Q: What surface does the binder cover? The target is a bacterial RelE/ParE family toxin from a type II toxin-antitoxin system, and the binder is a nanobody.

Target: MIKLRWTTQAVDDLEAIRSFIGNDSVAYADLVVARLLEAVKRLEHFPRSGRTVPELSDPQLREIIESPYRIVYRVRNETVEILTVFRASRLMPSVLGD

Starting nanobody: QVQLVESGGGVVQPGRSLRLSCAASGFTVMLYNTGWYRQAPGKQRELVASINIGGSSTYYADSVKGRFTISRDNSKNTMYLQMNSLKPEDTAVYYCAKEKLDSWGGEIDVWGQGTQVTVSS

Structure prediction before any mutation:
């Protein structure tokens, strides 16, 4: 069974998204976060369902799109590691690339 | 600034129910693995129930399975433990806890102060 792990960066990203949306609507913020969490859950069954990240050359880095967000993850051994979640209009966070 | 505060403990007779609450501040409870632990006098603190990030998975110790239910209310940033069919063996101080991110095996980084549950006739 594939193990799903959340990095500190990815959880911080979800906290930031929730806080930002929550300034206008806490209920909507919670729905958006829940939708992102649900999108990630399918990776336990389909870890390679995301595409490779076009900005980066590492074939283990993949992403799924839950518009307007990109969810970037790494597949390594029997683990899916969620690395960052950010709006698609933003630059790729530097924590992933060098 | 990260804080967990338990409430709802008390003295009850065997067979009765209690609901414990754990109010979280400084972090969003649904984004972490969190749980309830208990410690009886003279014993080590033990995991009672836990719920993972997003709430998709729960765990219960064999001694409480079928009687206790862990849950969250995300709108109140609060975790609960519904304790039914209480037994004298359930007497303990109950703590809520937040797991450390990027740990290998359930390491706790924040504990509440605890709430006493006493089950006696």
């Amino acid at each position: 069974m594939i193990k799903l792990r959340w990095t500190t960066q990815a959880v911080d990203d979800l906290e930031a998204i929730r806080s930002f949306i929550g300034n206008d609507s806490v209920a909507y913020a919670d729905l958006v976060v829940a939708r992102l969490l649900e999108a990630v859950k399918r990776l336990e069954h389909f870890p390679r369902s995301g595409r490779t990240v076009p900005e980066l050359s590492d074939p283990q880095l993949r992403e799924i799109i839950e518009s307007p967000y990109r969810i970037v993850y790494r597949v390594r051994n029997e683990t899916v590691e969620i690395l960052t979640v950010f709006r698609a209009s933003r630059l790729m966070p530097s924590v992933l690339g060098d | 600034q990260v804080q967990l505060v338990e409430s709802g403990g008390g003295v009850v007779q065997p067979g009765r129910s209690l609901r414990l609450s754990c109010a979280a501040s400084g972090f969003t409870v649904m984004l972490y693995n969190t749980g309830w632990y208990r410690q009886a006098p003279g014993k080590q603190r033990e995991l009672v129930a836990s719920i993972n990030i997003g709430g998709s998975s729960t765990y219960y110790a064999d001694s409480v399975k079928g009687r206790f239910t862990i849950s969250r209310d995300n709108s109140k940033n609060t975790m609960y433990l519904q304790m039914n069919s209480l037994k004298p063996e359930d007497t303990a101080v109950y703590y809520c806890a937040k797991e450390k991110l990027d740990s290998w095996g359930g390491e706790i980084d924040v504990w509440g102060q605890g709430t006493q549950v006493t089950v006696s006739s």

A: It covers a largely helical patch, where the target's hydrophobic W6, V11, L14, V33 and L37 lie alongside polar T8 and charged E15, R18 and K41. Numbering is sequential along each chain, with no antibody scheme. All structures and outcomes here are computed, not measured.

Q: The starting design is the incumbent. What does I53F+S103D do?

A: Binder I53 in CDR2 rests against target W6 and L37, while S103 in CDR3 grazes target R5. Predicted affinity falls. No reliable binding arrangement emerges. Phenylalanine may be too bulky here, though the trial cannot separate the edits.

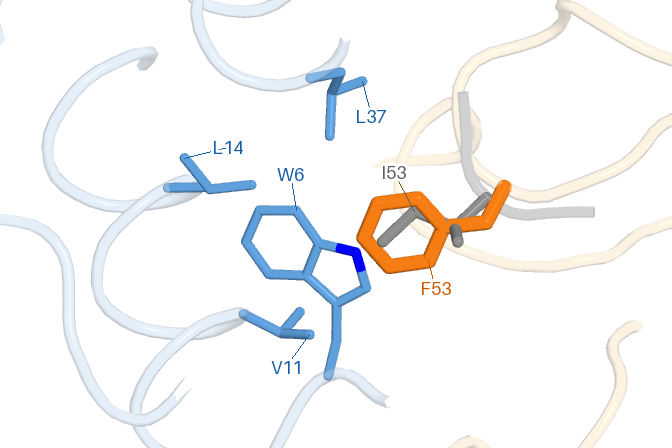
I53F near target W6 and L37, with the old side chain gray, the new one orange and target residues blue. The close-ups each come from a single predicted structure, whose polar contacts are dashed; only those that persist from model to model count as bonds in the text.

Q: How about F27H+T28Y+S56Q+D102L?

A: In CDR1, F27 brushes target E15, and T28 hydrogen-bonds to E15 and leans on target R18. In CDR2, S56 meets target K41, and in CDR3, D102 hydrogen-bonds to target T8. The result is a predicted loss, with the binder's placement uncertain. Removing side chains that make hydrogen bonds may contribute.

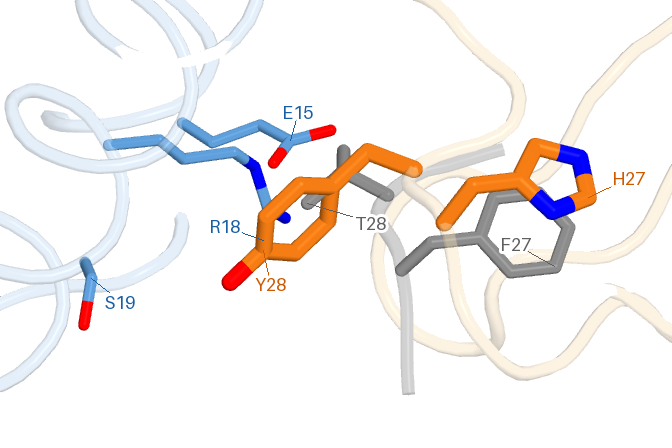
T28Y and F27H beside target E15, R18 and S19.

Q: What happens with G105D?

A: Binder G105, in CDR3, has no lasting contact with the target. Predicted affinity is essentially unchanged, so the incumbent stays. The aspartate finds no partner either, which probably explains why.

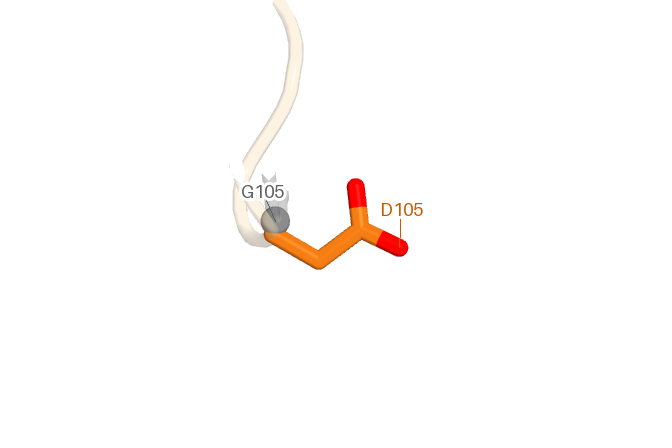
G105D, with no target residue close enough to show.

Q: And F27W+T28M+L31I+S56V?

A: Binder F27, T28 and S56 lie by target E15, R18 and K41, and L31 in CDR1 nestles against target L14 and E15. Predicted affinity falls, and the complex is poorly defined. Losing the threonine hydroxyl or moving the branch in side chain 31 could spoil the fit around E15.

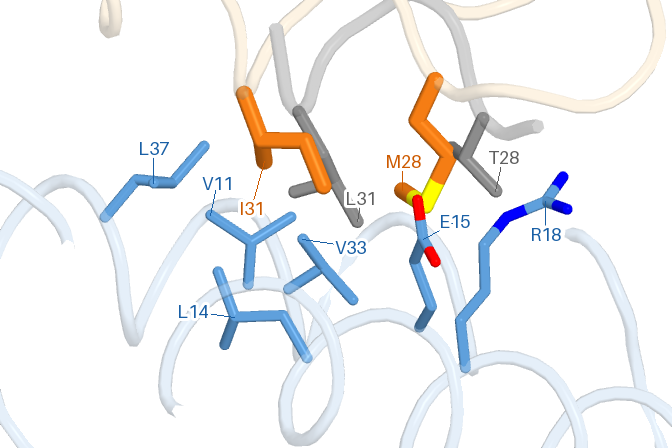
L31I and T28M with target L14, E15 and R18.

Q: What comes of M30R+T58I+S103T+W104D?

A: Binder M30 in CDR1 sits on target V33, T58 in CDR2 has no stable contact, and S103 and W104 skim target R5. This is a predicted gain, and all four edits enter the incumbent. Binder R30 lightly touches target D30, V33, A34 and L37, and binder L31 now reaches L37. The other edited residues make no persistent contact. Arginine may complement the target's acidic D30, but no single edit can be credited.

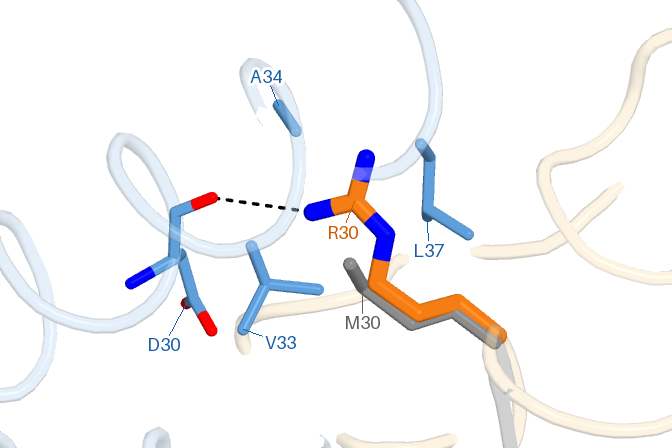
M30R among target D30, V33, A34 and L37.

Q: What does I53V do to this incumbent?

A: The isoleucine contacts target W6 and L37. Predicted affinity falls sharply, leaving no dependable model of the complex. Valine is only one carbon smaller, which suggests that this hydrophobic contact needs isoleucine's full reach.

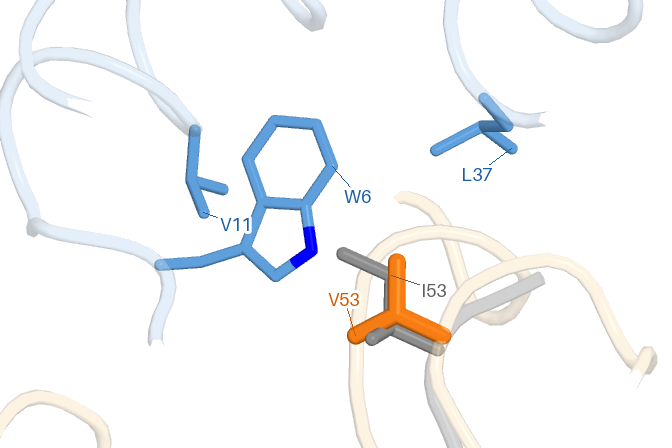
I53V next to target W6, V11 and L37.

Q: And Y32E?

A: Binder Y32, in CDR1, covers target V11 and hydrogen-bonds to target E15. The edit brings a predicted loss. Glutamate only grazes V11 and the hydrogen bond disappears, although binder R30 settles against target L37. The likely cost is losing the ring while placing a negative charge near E15.

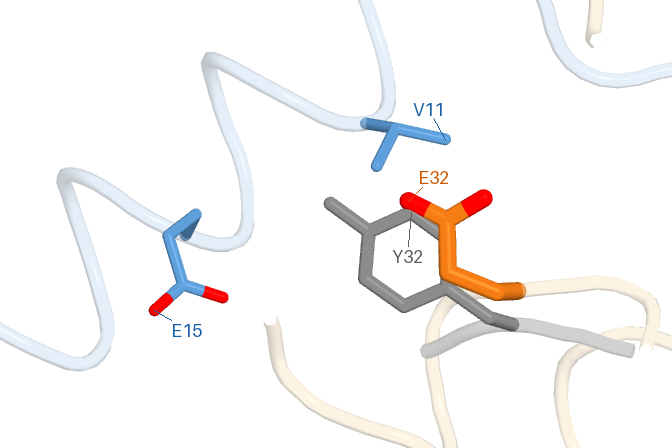
Y32E with target V11 and E15.

Q: How does F27R+R30K+G54L+L101V fare?

A: Binder F27 brushes target E15, while R30 and CDR2's G54 lightly touch the helix around target L37. In CDR3, L101 presses on target T8 and V11. There is a large predicted loss. With no trustworthy placement, the contacts cannot explain it, though leucine might crowd the space glycine leaves free.

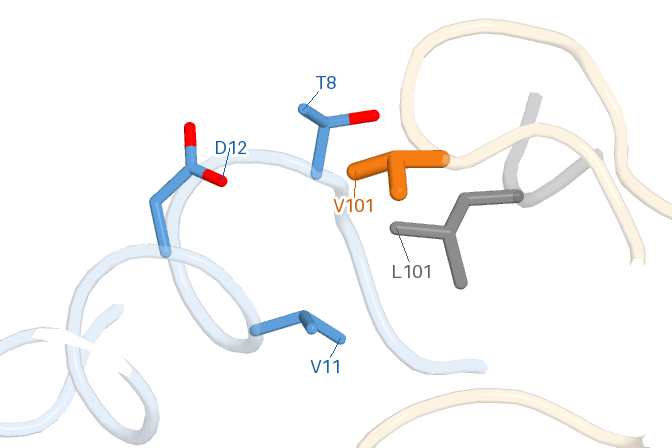
L101V overlaid on the earlier design's pose, near target T8, V11 and D12.

Q: What about F27Y+T28Y+Y32R+G54E?

A: Binder F27, T28 and Y32 gather around target E15, the latter two through hydrogen bonds, and G54 skims target L37. Predicted affinity falls steeply, and the binding mode is unresolved. Losing Y32 plausibly contributes, given Y32E.

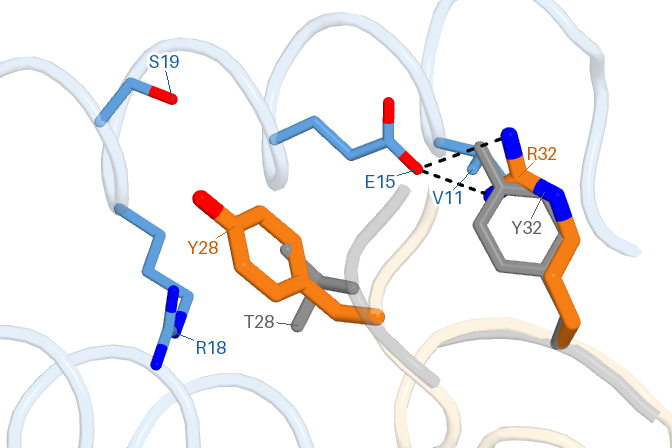
T28Y and Y32R near target V11, E15 and R18.

Q: And T28Y+R30M?

A: Binder T28 bonds to target E15 and contacts R18, while R30 loosely meets the helix around target V33. Predicted affinity holds about level, and the incumbent stays. Binder Y28 lies against E15 and R18 without the hydrogen bonds, and M30 returns to V33. Binder Y32 gains packing with E15, but L31 loses target L37. Added packing may offset the lost contacts.

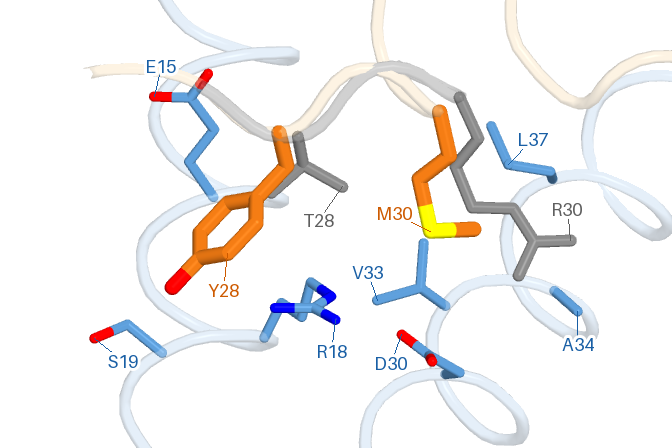
T28Y and R30M with target E15, R18, V33 and L37.

Q: What follows from F27Y+T28L+R30K+Y32S?

A: This replaces binder F27, T28 and Y32 around target E15, plus R30 near target V33. The predicted loss is large, and no convincing complex forms in the model. Serine probably cannot span target V11 and E15 as tyrosine does, though the other edits may share the blame.

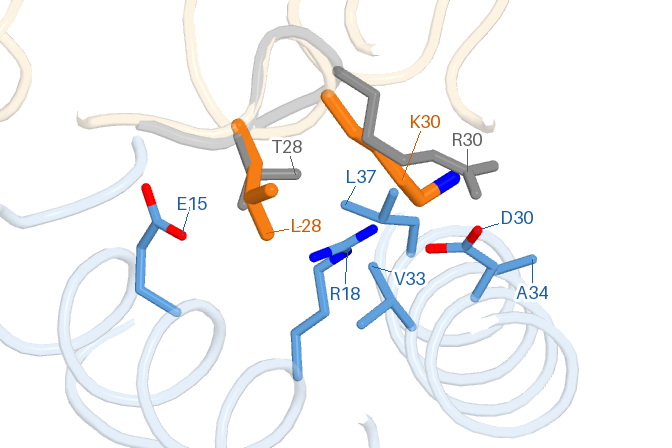
R30K and T28L overlaid on the earlier design's pose, with target E15, R18, D30 and V33.

Q: How about T28S+I53V?

A: Binder T28 engages target E15 and R18, and binder I53 engages target W6 and L37. Predicted affinity falls a long way, with the binder's position unclear. I53V alone does comparable harm, so this says little about serine at 28.

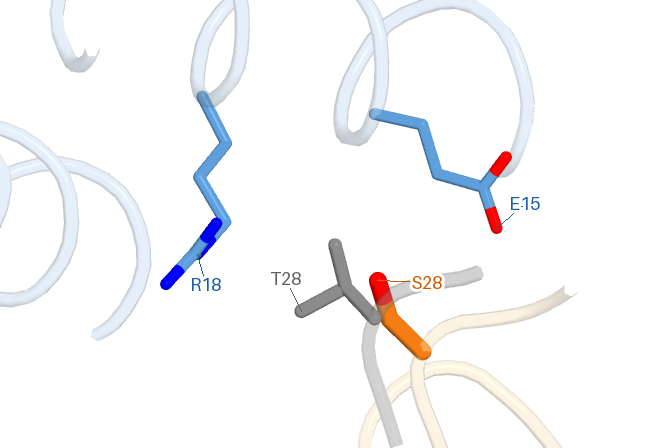
T28S beside target E15 and R18.

Q: What does R30M+I53L give?

A: Binder R30 grazes the helix around target V33, and I53 sits against target W6 and L37. It gives a predicted loss. Binder M30 contacts target V33 and A34, L53 keeps isoleucine's partners, and D102 gains a salt bridge to target R5, but Y32 loses its hydrogen bond to target E15. Since R30M is tolerated alongside T28Y, leucine's different shape is the likelier cause, though it is not isolated.

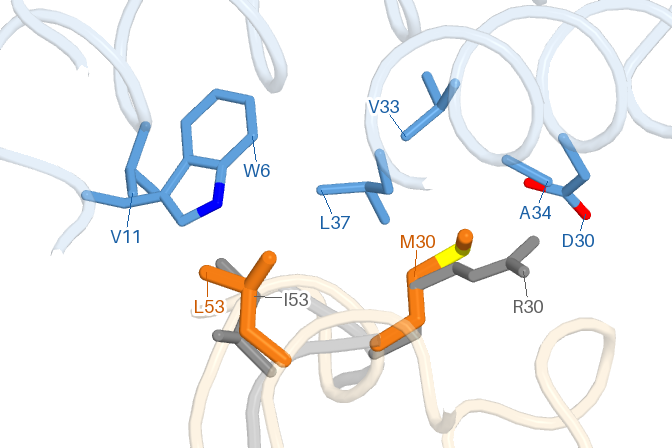
R30M and I53L near target W6, V33, A34 and L37.

Q: And T28K+R30H+L31V+L101T?

A: Binder T28 bonds to target E15, R30 skims the helix around target V33, L31 contacts target L14, E15 and L37, and L101 meets target T8 and V11. A large predicted loss follows, without a reliable structure. Valine may be too short to bridge L31's partners, but that is only one candidate.

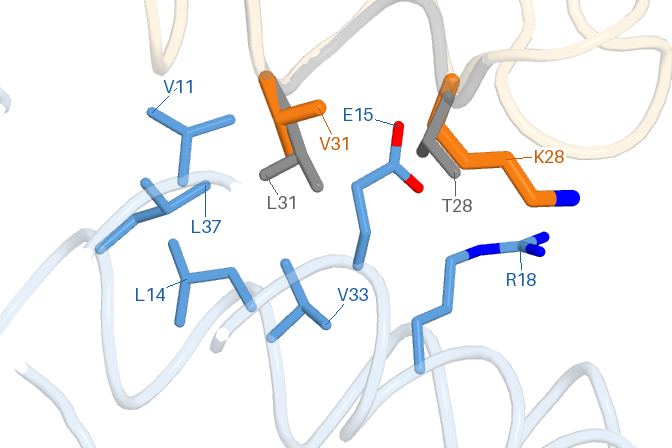
L31V and T28K overlaid on the earlier design's pose, near target L14, E15, R18 and L37.

Q: What happens with L101A?

A: The leucine lies against target T8 and V11. Predicted affinity rises, and L101A joins the incumbent. Alanine keeps the V11 contact. Next to it, binder D102 gains a salt bridge to target R5 and a backbone-to-backbone hydrogen bond with target W6, despite nearing the like-charged target E81. The smaller side chain seems to let CDR3 settle against the target's strand.

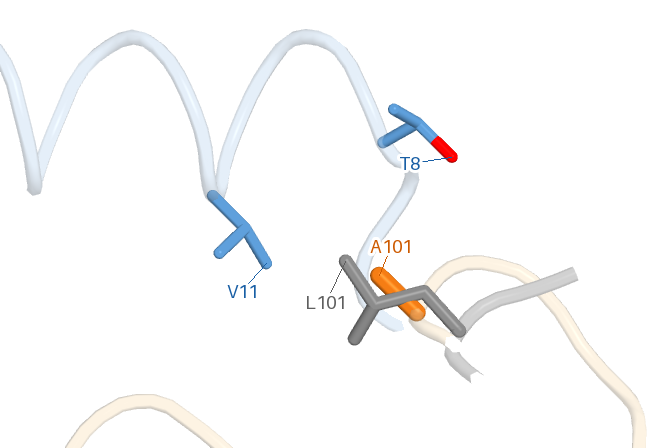
L101A beside target T8 and V11.

Q: How about G105D+G106D?

A: Neither CDR3 glycine has a lasting target contact. The predicted gain is large, and both edits are carried forward. The aspartates make no steady contact either, but the loop shifts. Binder T103 now lies against target W6 and hydrogen-bonds to its backbone, while D102 gives up its W6 bond and its packing with target T7 and T8. Replacing flexible glycines may favor this loop shape. G105D alone is neutral in the starting design, so the gain may depend on G106D, the pair or the intervening edits.

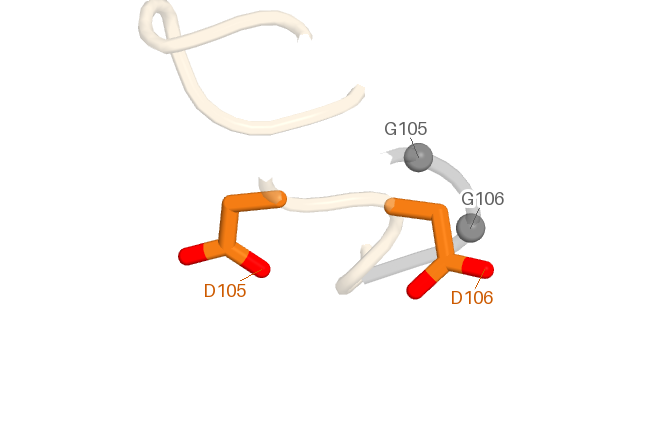
G105D and G106D with the old binder overlaid on the new pose and no target residue close enough to show.

Q: What does V29F+T103S+D104E+D106P do?

A: Binder V29 in CDR1 and D106 have no steady target partners. Binder T103 holds target W6, and D104 forms a salt bridge with target K3 and rests on target R5. Predicted affinity falls heavily, and the new contacts are uncertain. Proline could distort CDR3, or phenylalanine could disturb CDR1, and even the conservative edits alter residues that meet the strand.

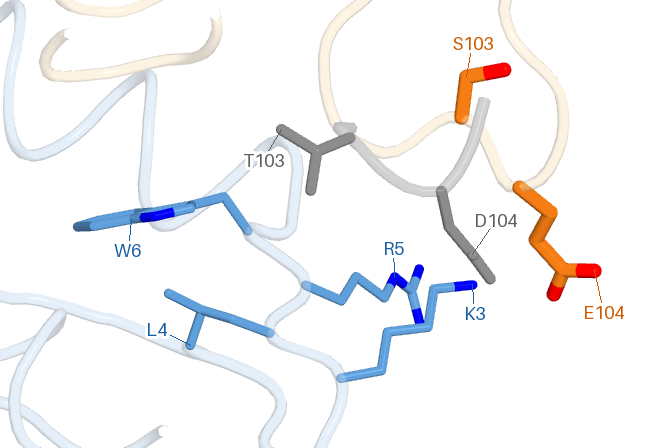
T103S and D104E overlaid on the earlier design's pose, along target K3, L4, R5 and W6.

Q: Which design is best overall?

A: The incumbent carrying M30R+T58I+L101A+S103T+W104D+G105D+G106D, which shows a large predicted gain over the start and a confidently modelled interface.

Final nanobody: QVQLVESGGGVVQPGRSLRLSCAASGFTVRLYNTGWYRQAPGKQRELVASINIGGSSIYYADSVKGRFTISRDNSKNTMYLQMNSLKPEDTAVYYCAKEKADTDDDEIDVWGQGTQVTVSS

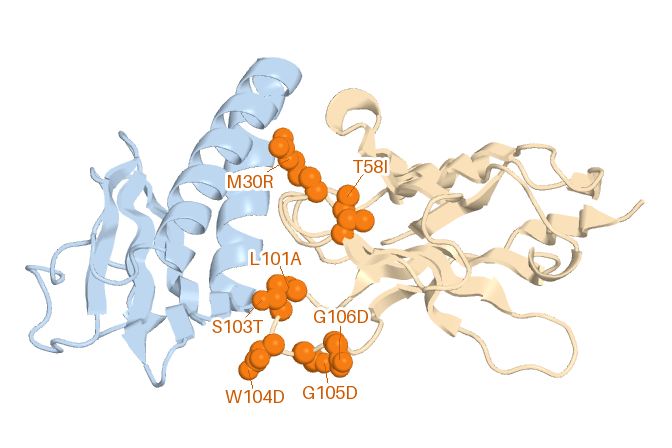
The final complex, with the target pale blue, the binder pale orange and side chains that differ from the start as orange spheres.

Q: What does this target want from a binder?

A: On the helical face, the predictions favor closely fitted hydrophobic side chains: binder I53 against target W6 and L37, and binder L31 across target L14, E15 and L37. Binder Y32 supplies a ring for target V11 and, with T28, hydrogen bonds for E15. Binder R30 meets target A34 and S56 meets target K41, although neither is shown to be essential, and positions 28 and 30 tolerate tyrosine and methionine together.

Along the strand, they favor a small residue at binder 101, acidic D102 and D104 facing target R5 and K3, and T103 pairing with the backbone of target W6. Aspartates at 105 and 106 appear to help indirectly. They disfavor shortening I53 or putting an acid at 32, and every other combination that replaces I53, Y32 or L31 also brings a predicted loss.